Side-chain replacements in a minibinder against a Fusobacterium gp18 domain protein

The target was the cyanophage baseplate Pam3 plug gp18 domain-containing protein from Fusobacterium.

Target sequence, possibly one domain of the protein: MKINIMKESIPYITDVTIAGTTFQFEFTYNSYDKRVYVTLYDIEDNLIYPNEPILFGIPLWFNKLVDEKGNFNKKYPQKYIIPNTLDRKAVKIDYENVDKIELLVEE

Starting binder sequence: NKEFEKIKKEIIELIEELKEDLKGESEEYEYAFNFLIDAVKNQGKKLIKRLIPIVEIAGGFVKDKELKEKLIEKLKNL

Predicted structure:
């Protein structure tokens, strides 16, 4: 499964179903640090985690998602969501190229 | 245990070699490999084995494919 980011729609919120659970992803751009961020909500509009930076090869919410024993926190999507580029080369993800990245959902 | 710490050290050394293989290509490779190193240092066996998908993405363009496959094999056998 792959999640694309609609550059022209930023900032926007969209529903994403991961492992049978529906979440809301809010995509925003911070012009100060030139980074695209995602905020996680549950389906009832409750905030789970604000302003996670979208970084090549680093799973979204990794420090909150997986404990030291490797167990997934049930409040979060139960699969890794890993930013990658369409050409598979690493790049600093910013507004200009965010439509050329995809969020890869493992399995 | 002492054997697990030795294996962690070997895994970190391989990740460092992959990082060097991609040096100068993009700072984002360095950030992804540094993330992997920190994860290996701070985590137990179960989490470390789950790093394989991240190695596949971050190491997708390493020149030394044998080096990448060696790292993945060590992670699988951990």
């Amino acid at each position: 499964m792959k999640i694309n980011i609609m550059k022209e729609s930023i900032p926007y919120i969209t529903d994403v179903t991961i492992a049978g659970t529906t979440f809301q992803f809010e995509f925003t751009y911070n012009s100060y640090d030139k980074r695209v961020y995602v905020t996680l909500y549950d389906i009832e509009d409750n905030l789970i985690y604000p302003n996670e930076p979208i970084l090549f090869g680093i799973p979204l919410w990794f420090n909150k998602l997986v404990d030291e024993k490797g167990n997934f926190n049930k409040k979060y999507p139960q699969k890794y969501i890993i930013p990658n580029t369409l050409d598979r080369k690493a790049v600093k993800i910013d507004y200009e190229n965010v439509d050329k990245i995809e969020l890869l959902v493992e399995e | 245990n002492k054997e697990f710490e030795k294996i962690k050290k070997e895994i970190i050394e391989l990740i460092e070699e992959l990082k060097e293989d991609l040096k100068g290509e993009s700072e984002e490779y360095e950030y992804a490999f540094n993330f992997l190193i920190d994860a290996v240092k701070n985590q137990g066996k179960k989490l470390i084995k789950r790093l394989i998908p991240i190695v596949e993405i971050a190491g997708g363009f390493v020149k030394d494919k044998e080096l990448k496959e060696k790292l993945i094999e060590k992670l699988k056998n951990l």

All the structures and binding outcomes described here came from computation, and none was measured.

The first variant, K46R, was predicted to be neutral against the starting design, which remained the current lead. Lys46, in the binder's third helix, hydrogen-bonded to the target's Asn71. Arginine kept that bond and added one to the backbone of target Gly70, but the extra bond brought no evident advantage.

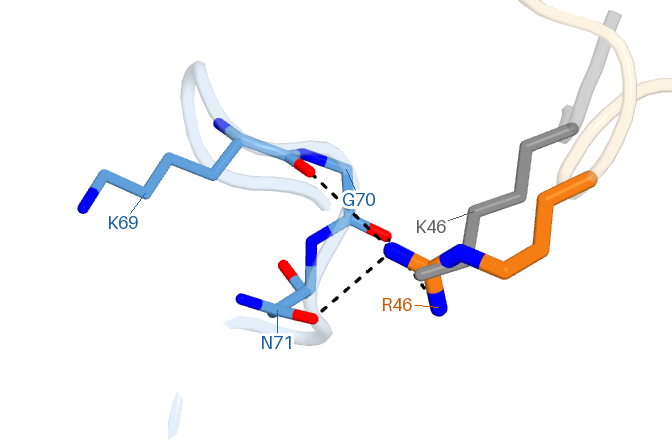
K46R beside target Lys69, Gly70 and Asn71, with the old side chain in gray, the new one in orange and the target's residues in blue. Throughout, dashed lines are the polar contacts of just the one model drawn; the description keeps to bonds found in a majority of the models.

With L51A, computed binding went down sharply, and the replacement was dropped. Leu51, also in the third helix, only grazed the target's Phe62, yet with alanine there the binder could not be placed reliably on the target. So light a contact hardly explained the loss. The leucine may have been supporting the binder's fold or neighboring interface side chains.

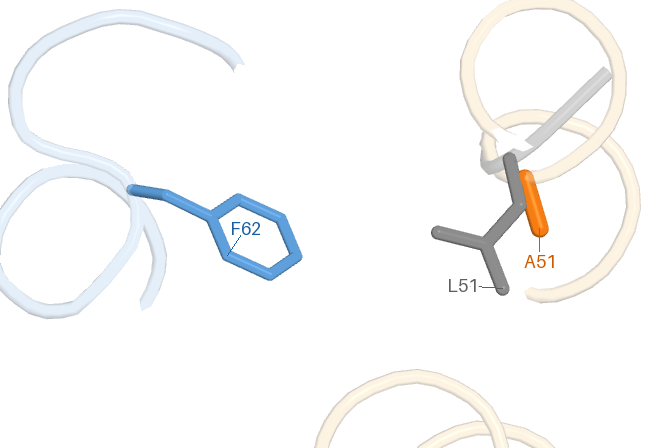
L51A, shown with target Phe62.

Predicted affinity rose with F61N. In the loop after the binder's third helix, Phe61 had rested against target Arg88 and Lys89. Asparagine still lay against Arg88 and hydrogen-bonded to the backbone of target Asp87 and Arg88, while binder Tyr29 gained its own bond to the Arg88 backbone. A small amide probably suited this accessible stretch of backbone better than a phenyl ring did. This variant became the current lead.

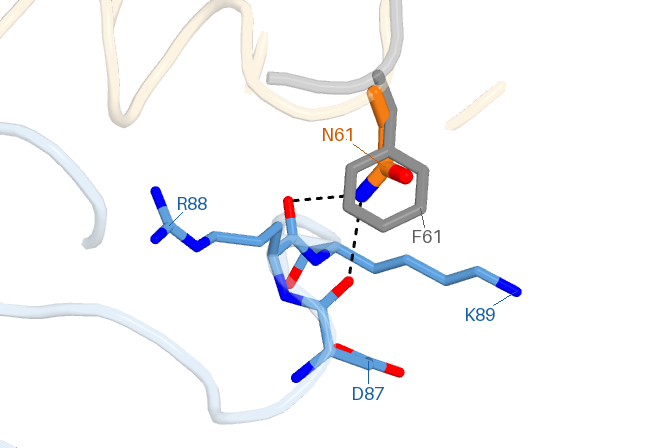
F61N, shown with target Asp87, Arg88 and Lys89.

S26D + P53A made the design much less likely to bind, by the model, and was set aside. The binder's loop residue Ser26 had touched target Ala90 and hydrogen-bonded to its backbone, whereas aspartate kept the touch without the bond. In the third helix, alanine at 53 brushed target Ile82 and Glu106 just as proline had. The missing bond was a plausible cause, but the effects of the two replacements could not be separated.

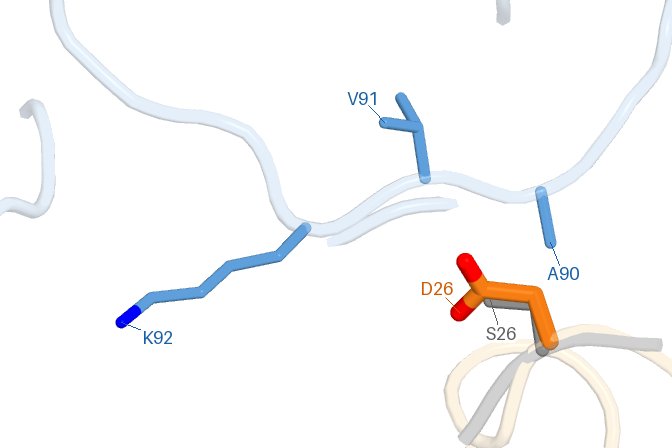
S26D, shown with target Ala90, Val91 and Lys92.

E28D was predicted to be deleterious, so glutamate stayed. From the binder's second helix, Glu28 formed a salt bridge with target Arg35 and lay along target Ala90, Val91 and Lys92. Aspartate, one methylene shorter, preserved the bridge but lost that packing, although binder Ile54 picked up a contact with target Ile82. The position seemed to need reach, with charge alone being insufficient.

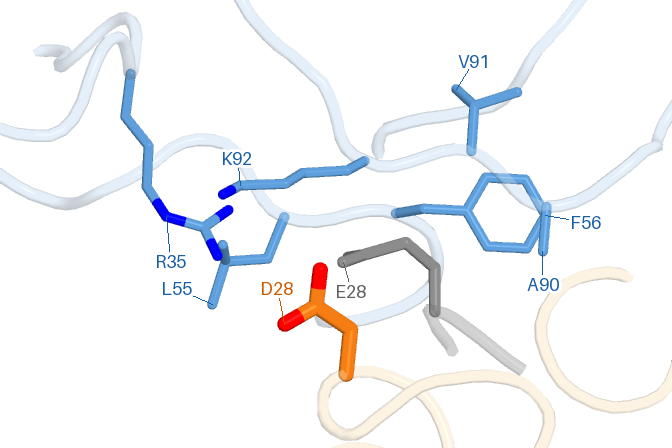
E28D amid target Arg35, Leu55, Phe56, Ala90, Val91 and Lys92.

Predicted affinity fell with R50W, which was not kept. Arg50, in the binder's third helix, lay against target Phe72 and Tyr80 and hydrogen-bonded to the Gly70 backbone. Tryptophan retained only Tyr80. Farther away, binder Tyr29 lost its bond to target Arg88, and binder Ile57 its contact with target Leu104. A rigid ring apparently could not match a flexible chain that offered both packing and a polar tip.

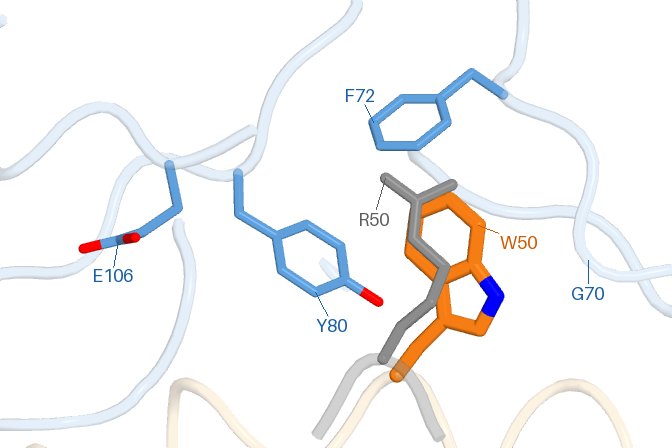
R50W, shown with target Gly70, Phe72, Tyr80 and Glu106.

For Y29E + K46T, computed binding went down steeply, and the current lead stood. Tyr29, in the binder's second helix, had contacted target Phe56, Lys89 and Ala90 and bonded to the backbone of Arg88 and Ala90. Glutamate merely touched Ala90. Threonine at 46 traded the lysine's contacts with target Lys69 and Asn71 for one with Gly70. Binder Ser26 also let go of Ala90, and binder Asn61 of target Asp87. Losing the tyrosine looked the likelier cause, though neither replacement was tested alone.

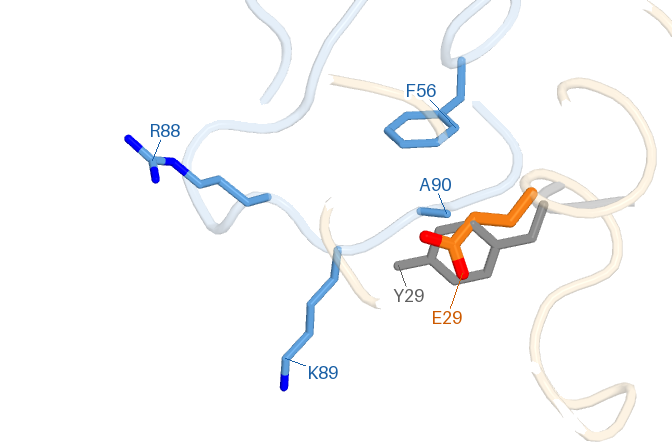
Y29E, shown with target Phe56, Arg88, Lys89 and Ala90.

The A58F variant was less likely to bind, by the model, and was discarded. Ala58, in the binder's third helix, scarcely reached target Phe56. Phenylalanine pressed against target Phe56 and Gly57, and binder Ala39 and Leu51 both met target Phe62, but binder Asn61 lost its bond to target Asp87. Despite the added packing, the large ring may have pushed the binder into a less favorable seat.

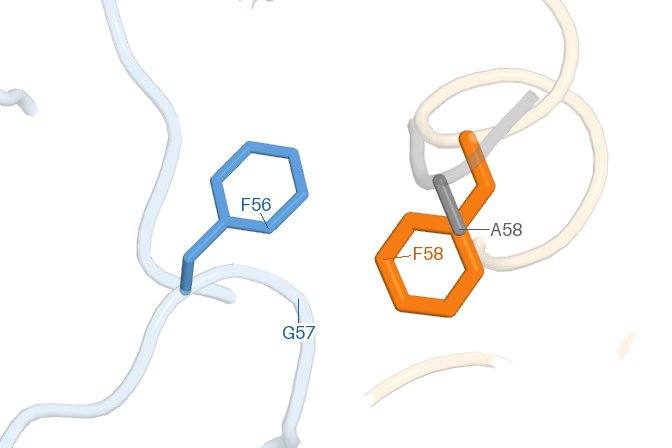
A58F beside target Phe56 and Gly57.

I54R was predicted to be strongly deleterious and went no further. Ile54, in the binder's third helix, sat against target Pro59, and with arginine the model found no dependable arrangement of the complex. The likely reason was that a long, charged side chain had been placed on a hydrophobic patch, where burying a charge is costly.

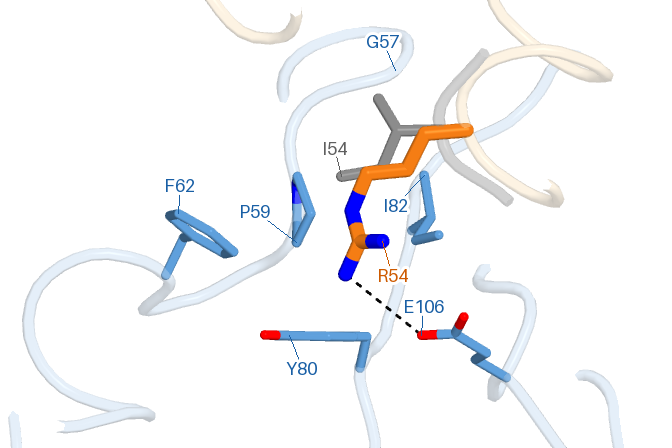
I54R amid target Gly57, Pro59, Phe62, Tyr80, Ile82 and Glu106.

K46L left computed binding about level, and lysine was retained. Binder Lys46 had touched target Lys69 and bonded to Asn71, while leucine made no lasting contact with the target. Binder Leu47 also came away from target Phe62. Taken with the arginine result, this suggested that the contacts of position 46 contributed little.

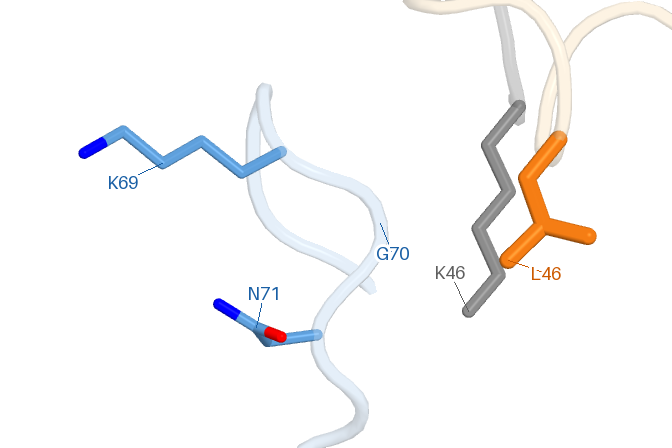
K46L, shown with target Lys69, Gly70 and Asn71.

With A58V, computed binding went up, giving a new current lead. Where alanine had only skimmed target Phe56, valine settled against target Gly57. Binder Ile54 gained contacts with target Tyr80 and Ile82, and the backbone of binder Glu56 bonded to target Arg88, although binder Arg50 lost its packing against Tyr80. Since phenylalanine had done poorly here, the space by the glycine seemed to suit a modest increase in hydrophobic bulk but not a large one.

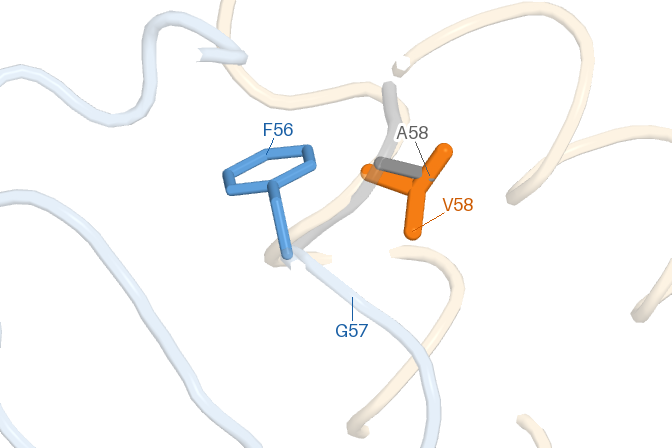
A58V beside target Phe56 and Gly57.

N42K was predicted to be beneficial and was carried forward. Neither asparagine nor lysine at this position in the binder's second helix held a persistent contact with the target. Elsewhere, binder Ala39 met target Phe62, and binder Arg50 regained target Tyr80 and bonded to the Gln78 backbone, while the bond from binder Glu56 to target Arg88 disappeared. No direct contact explained the gain.

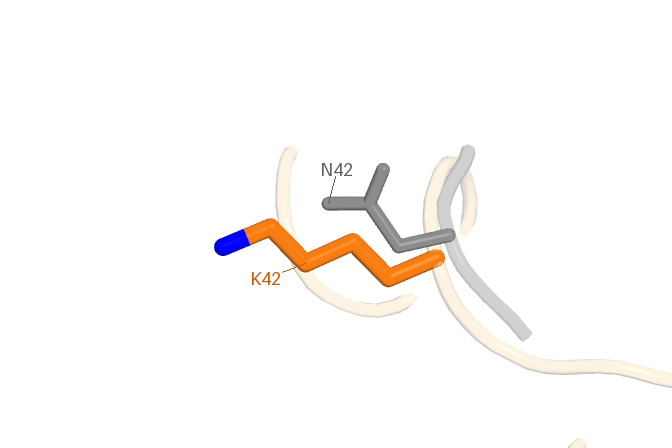
N42K, with no target residue near enough to be drawn.

Predicted affinity hardly moved with Q43G, so the current lead was unchanged. The binder's loop residue Gln43 had lightly touched target Phe62 and Val66, and glycine instead brushed target Glu68. Binder Lys42 now leaned on Glu68, binder Gly44 made a backbone-to-backbone hydrogen bond with it, and binder Leu47 reached Phe62. In exchange, binder Ala39, Leu47 and Arg50 lost target Phe62, Phe72 and Gln78, respectively. The gains and losses appeared to cancel.

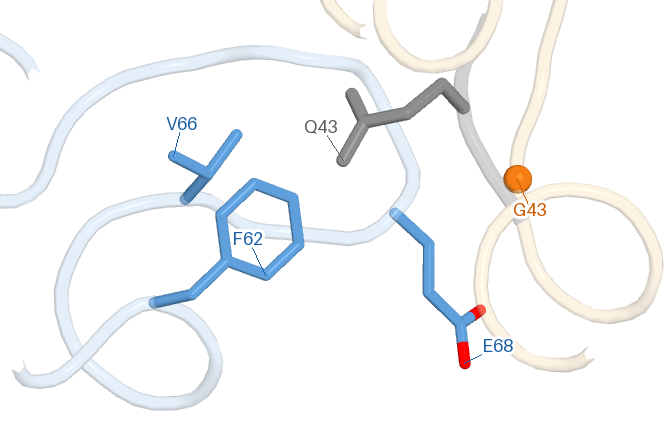
Q43G, shown with target Phe62, Val66 and Glu68.

The E56N variant was about as likely to bind as the current lead, by the model, and was not adopted. Glu56, in the binder's third helix, made only glancing contact with target Arg88, and asparagine had no consistent partner on the target. Binder Tyr29 lost its bond to Arg88 and its contact with target Lys89 at no apparent cost. The side chain at 56 seemed peripheral.

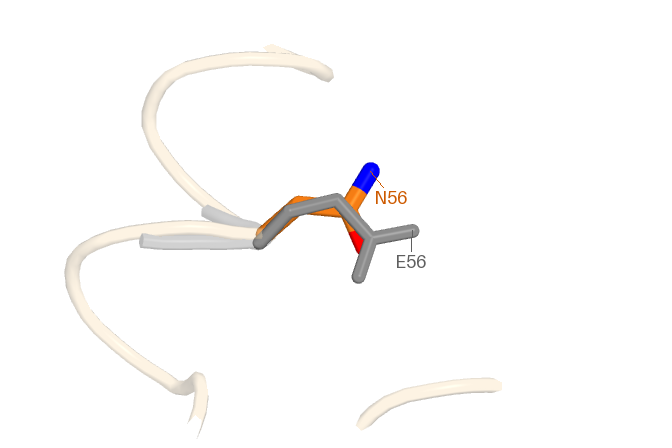
E56N, with no target residue near enough to be drawn.

Computed binding went down with P53K, and proline stayed. Binder Pro53 had barely reached target Ile82 and Glu106. Lysine lay against target Ile82 and Leu104, and the backbone of binder Glu56 again bonded to target Arg88. However, the lysine also brought its positive charge close to that arginine, and the repulsion may have outweighed the added packing.

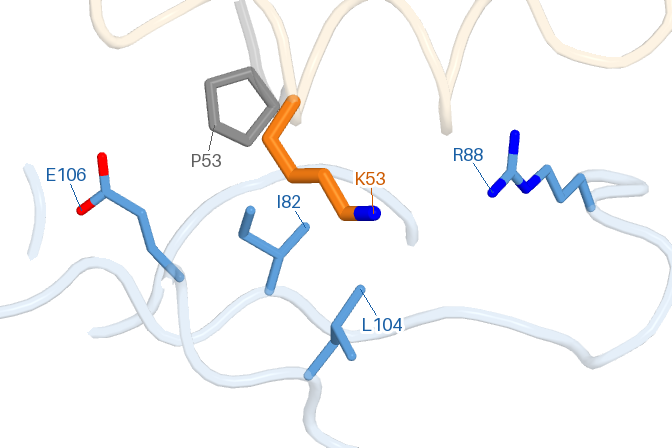
P53K amid target Ile82, Arg88, Leu104 and Glu106.

Predicted affinity rose with Q43G + G60E, and both replacements entered the current lead. Gly43 again swapped faint contacts with target Phe62 and Val66 for one with Glu68. In the loop after the binder's third helix, Glu60 rested against target Arg88, which glycine had hardly touched. Binder Glu28 and Ala32 gained target Phe56, and binder Lys42 gained Glu68, while binder Tyr29 lost target Arg88 and Lys89, and binder Ala39 lost Phe62. Because Q43G alone had been neutral, the benefit probably came from Glu60 or from the combination. Opposite charges may have helped, though no salt bridge was seen.

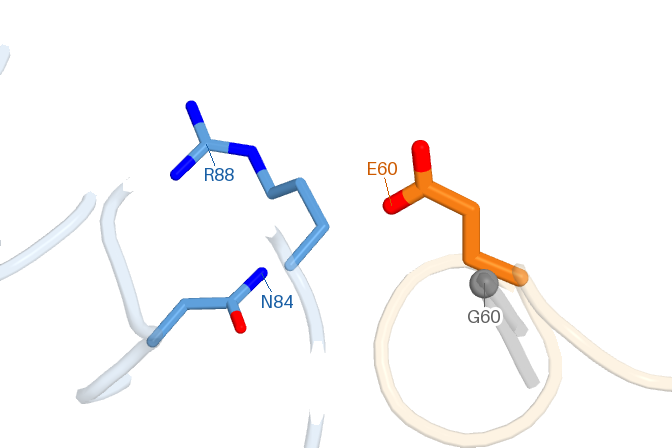
G60E beside target Asn84 and Arg88.

L47E + P53M was predicted to be deleterious and was left out. Leu47, in the binder's third helix, had nestled among target Phe62, Val66 and Glu68, and glutamate kept only Val66. Methionine at 53 exchanged the proline's contact with target Tyr80 for Ile82, Leu104 and Glu106. Among other shifts, binder Arg50 gained a salt bridge to Glu106, but binder Ser26 lost target Ala90, and binder Glu28 and Ala32 lost target Phe56. A carboxylate may have been ill suited to the leucine's hydrophobic and acidic surroundings, though either replacement could have been responsible.

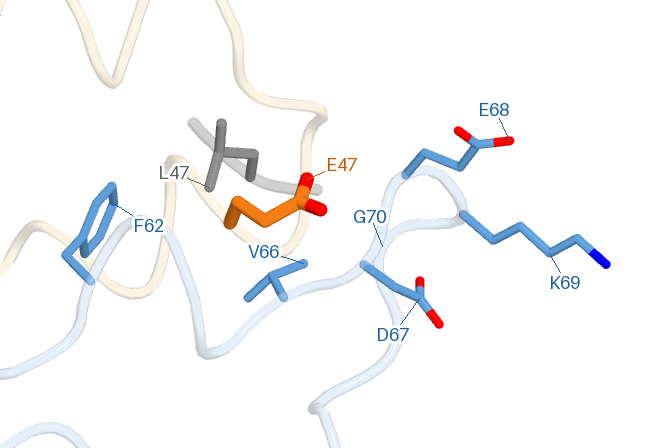
L47E amid target Phe62, Val66, Asp67, Glu68, Lys69 and Gly70.

The best design overall carried N42K + Q43G + A58V + G60E + F61N. By the model, it was far more likely to bind than the starting design, and its interface was predicted with confidence.

Its sequence was: NKEFEKIKKEIIELIEELKEDLKGESEEYEYAFNFLIDAVKKGGKKLIKRLIPIVEIVGENVKDKELKEKLIEKLKNL

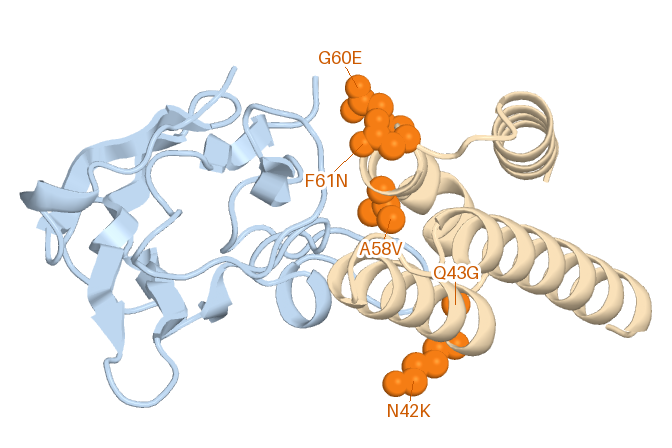
The whole final complex, with the target in pale blue, the binder in pale orange and the side chains that differ from the start as orange spheres.

Taken together, the predictions favored a hydrophobic center laid over the target's surface from Phe56 to Phe62 and the nearby Val66, Tyr80 and Ile82. On the binder, that meant keeping Ile54 and Leu51 and placing a medium-sized valine at 58. Binder Phe35, Leu47 and Ile57 completed that surface, though none was varied alone.

Around this center, the predictions favored side chains that fitted the target's loops. On the binder, these were asparagine at 61 to hydrogen-bond with backbone, arginine at 50 to combine bonding with packing, and the full length of glutamate at 28. Evidence from paired replacements also supported Ser26 and Tyr29 beside target Ala90, and Glu60 beside target Arg88 in the company of binder Gly43. Lysine at 42 was preferred for unclear reasons, while binder positions 46 and 56 tolerated the single replacements tried.

The predictions disfavored arginine at 54, a shrunken side chain at 28 or 51, a bulky ring at 50 or 58, and lysine at 53 near the target's Arg88, even where such a change added contacts.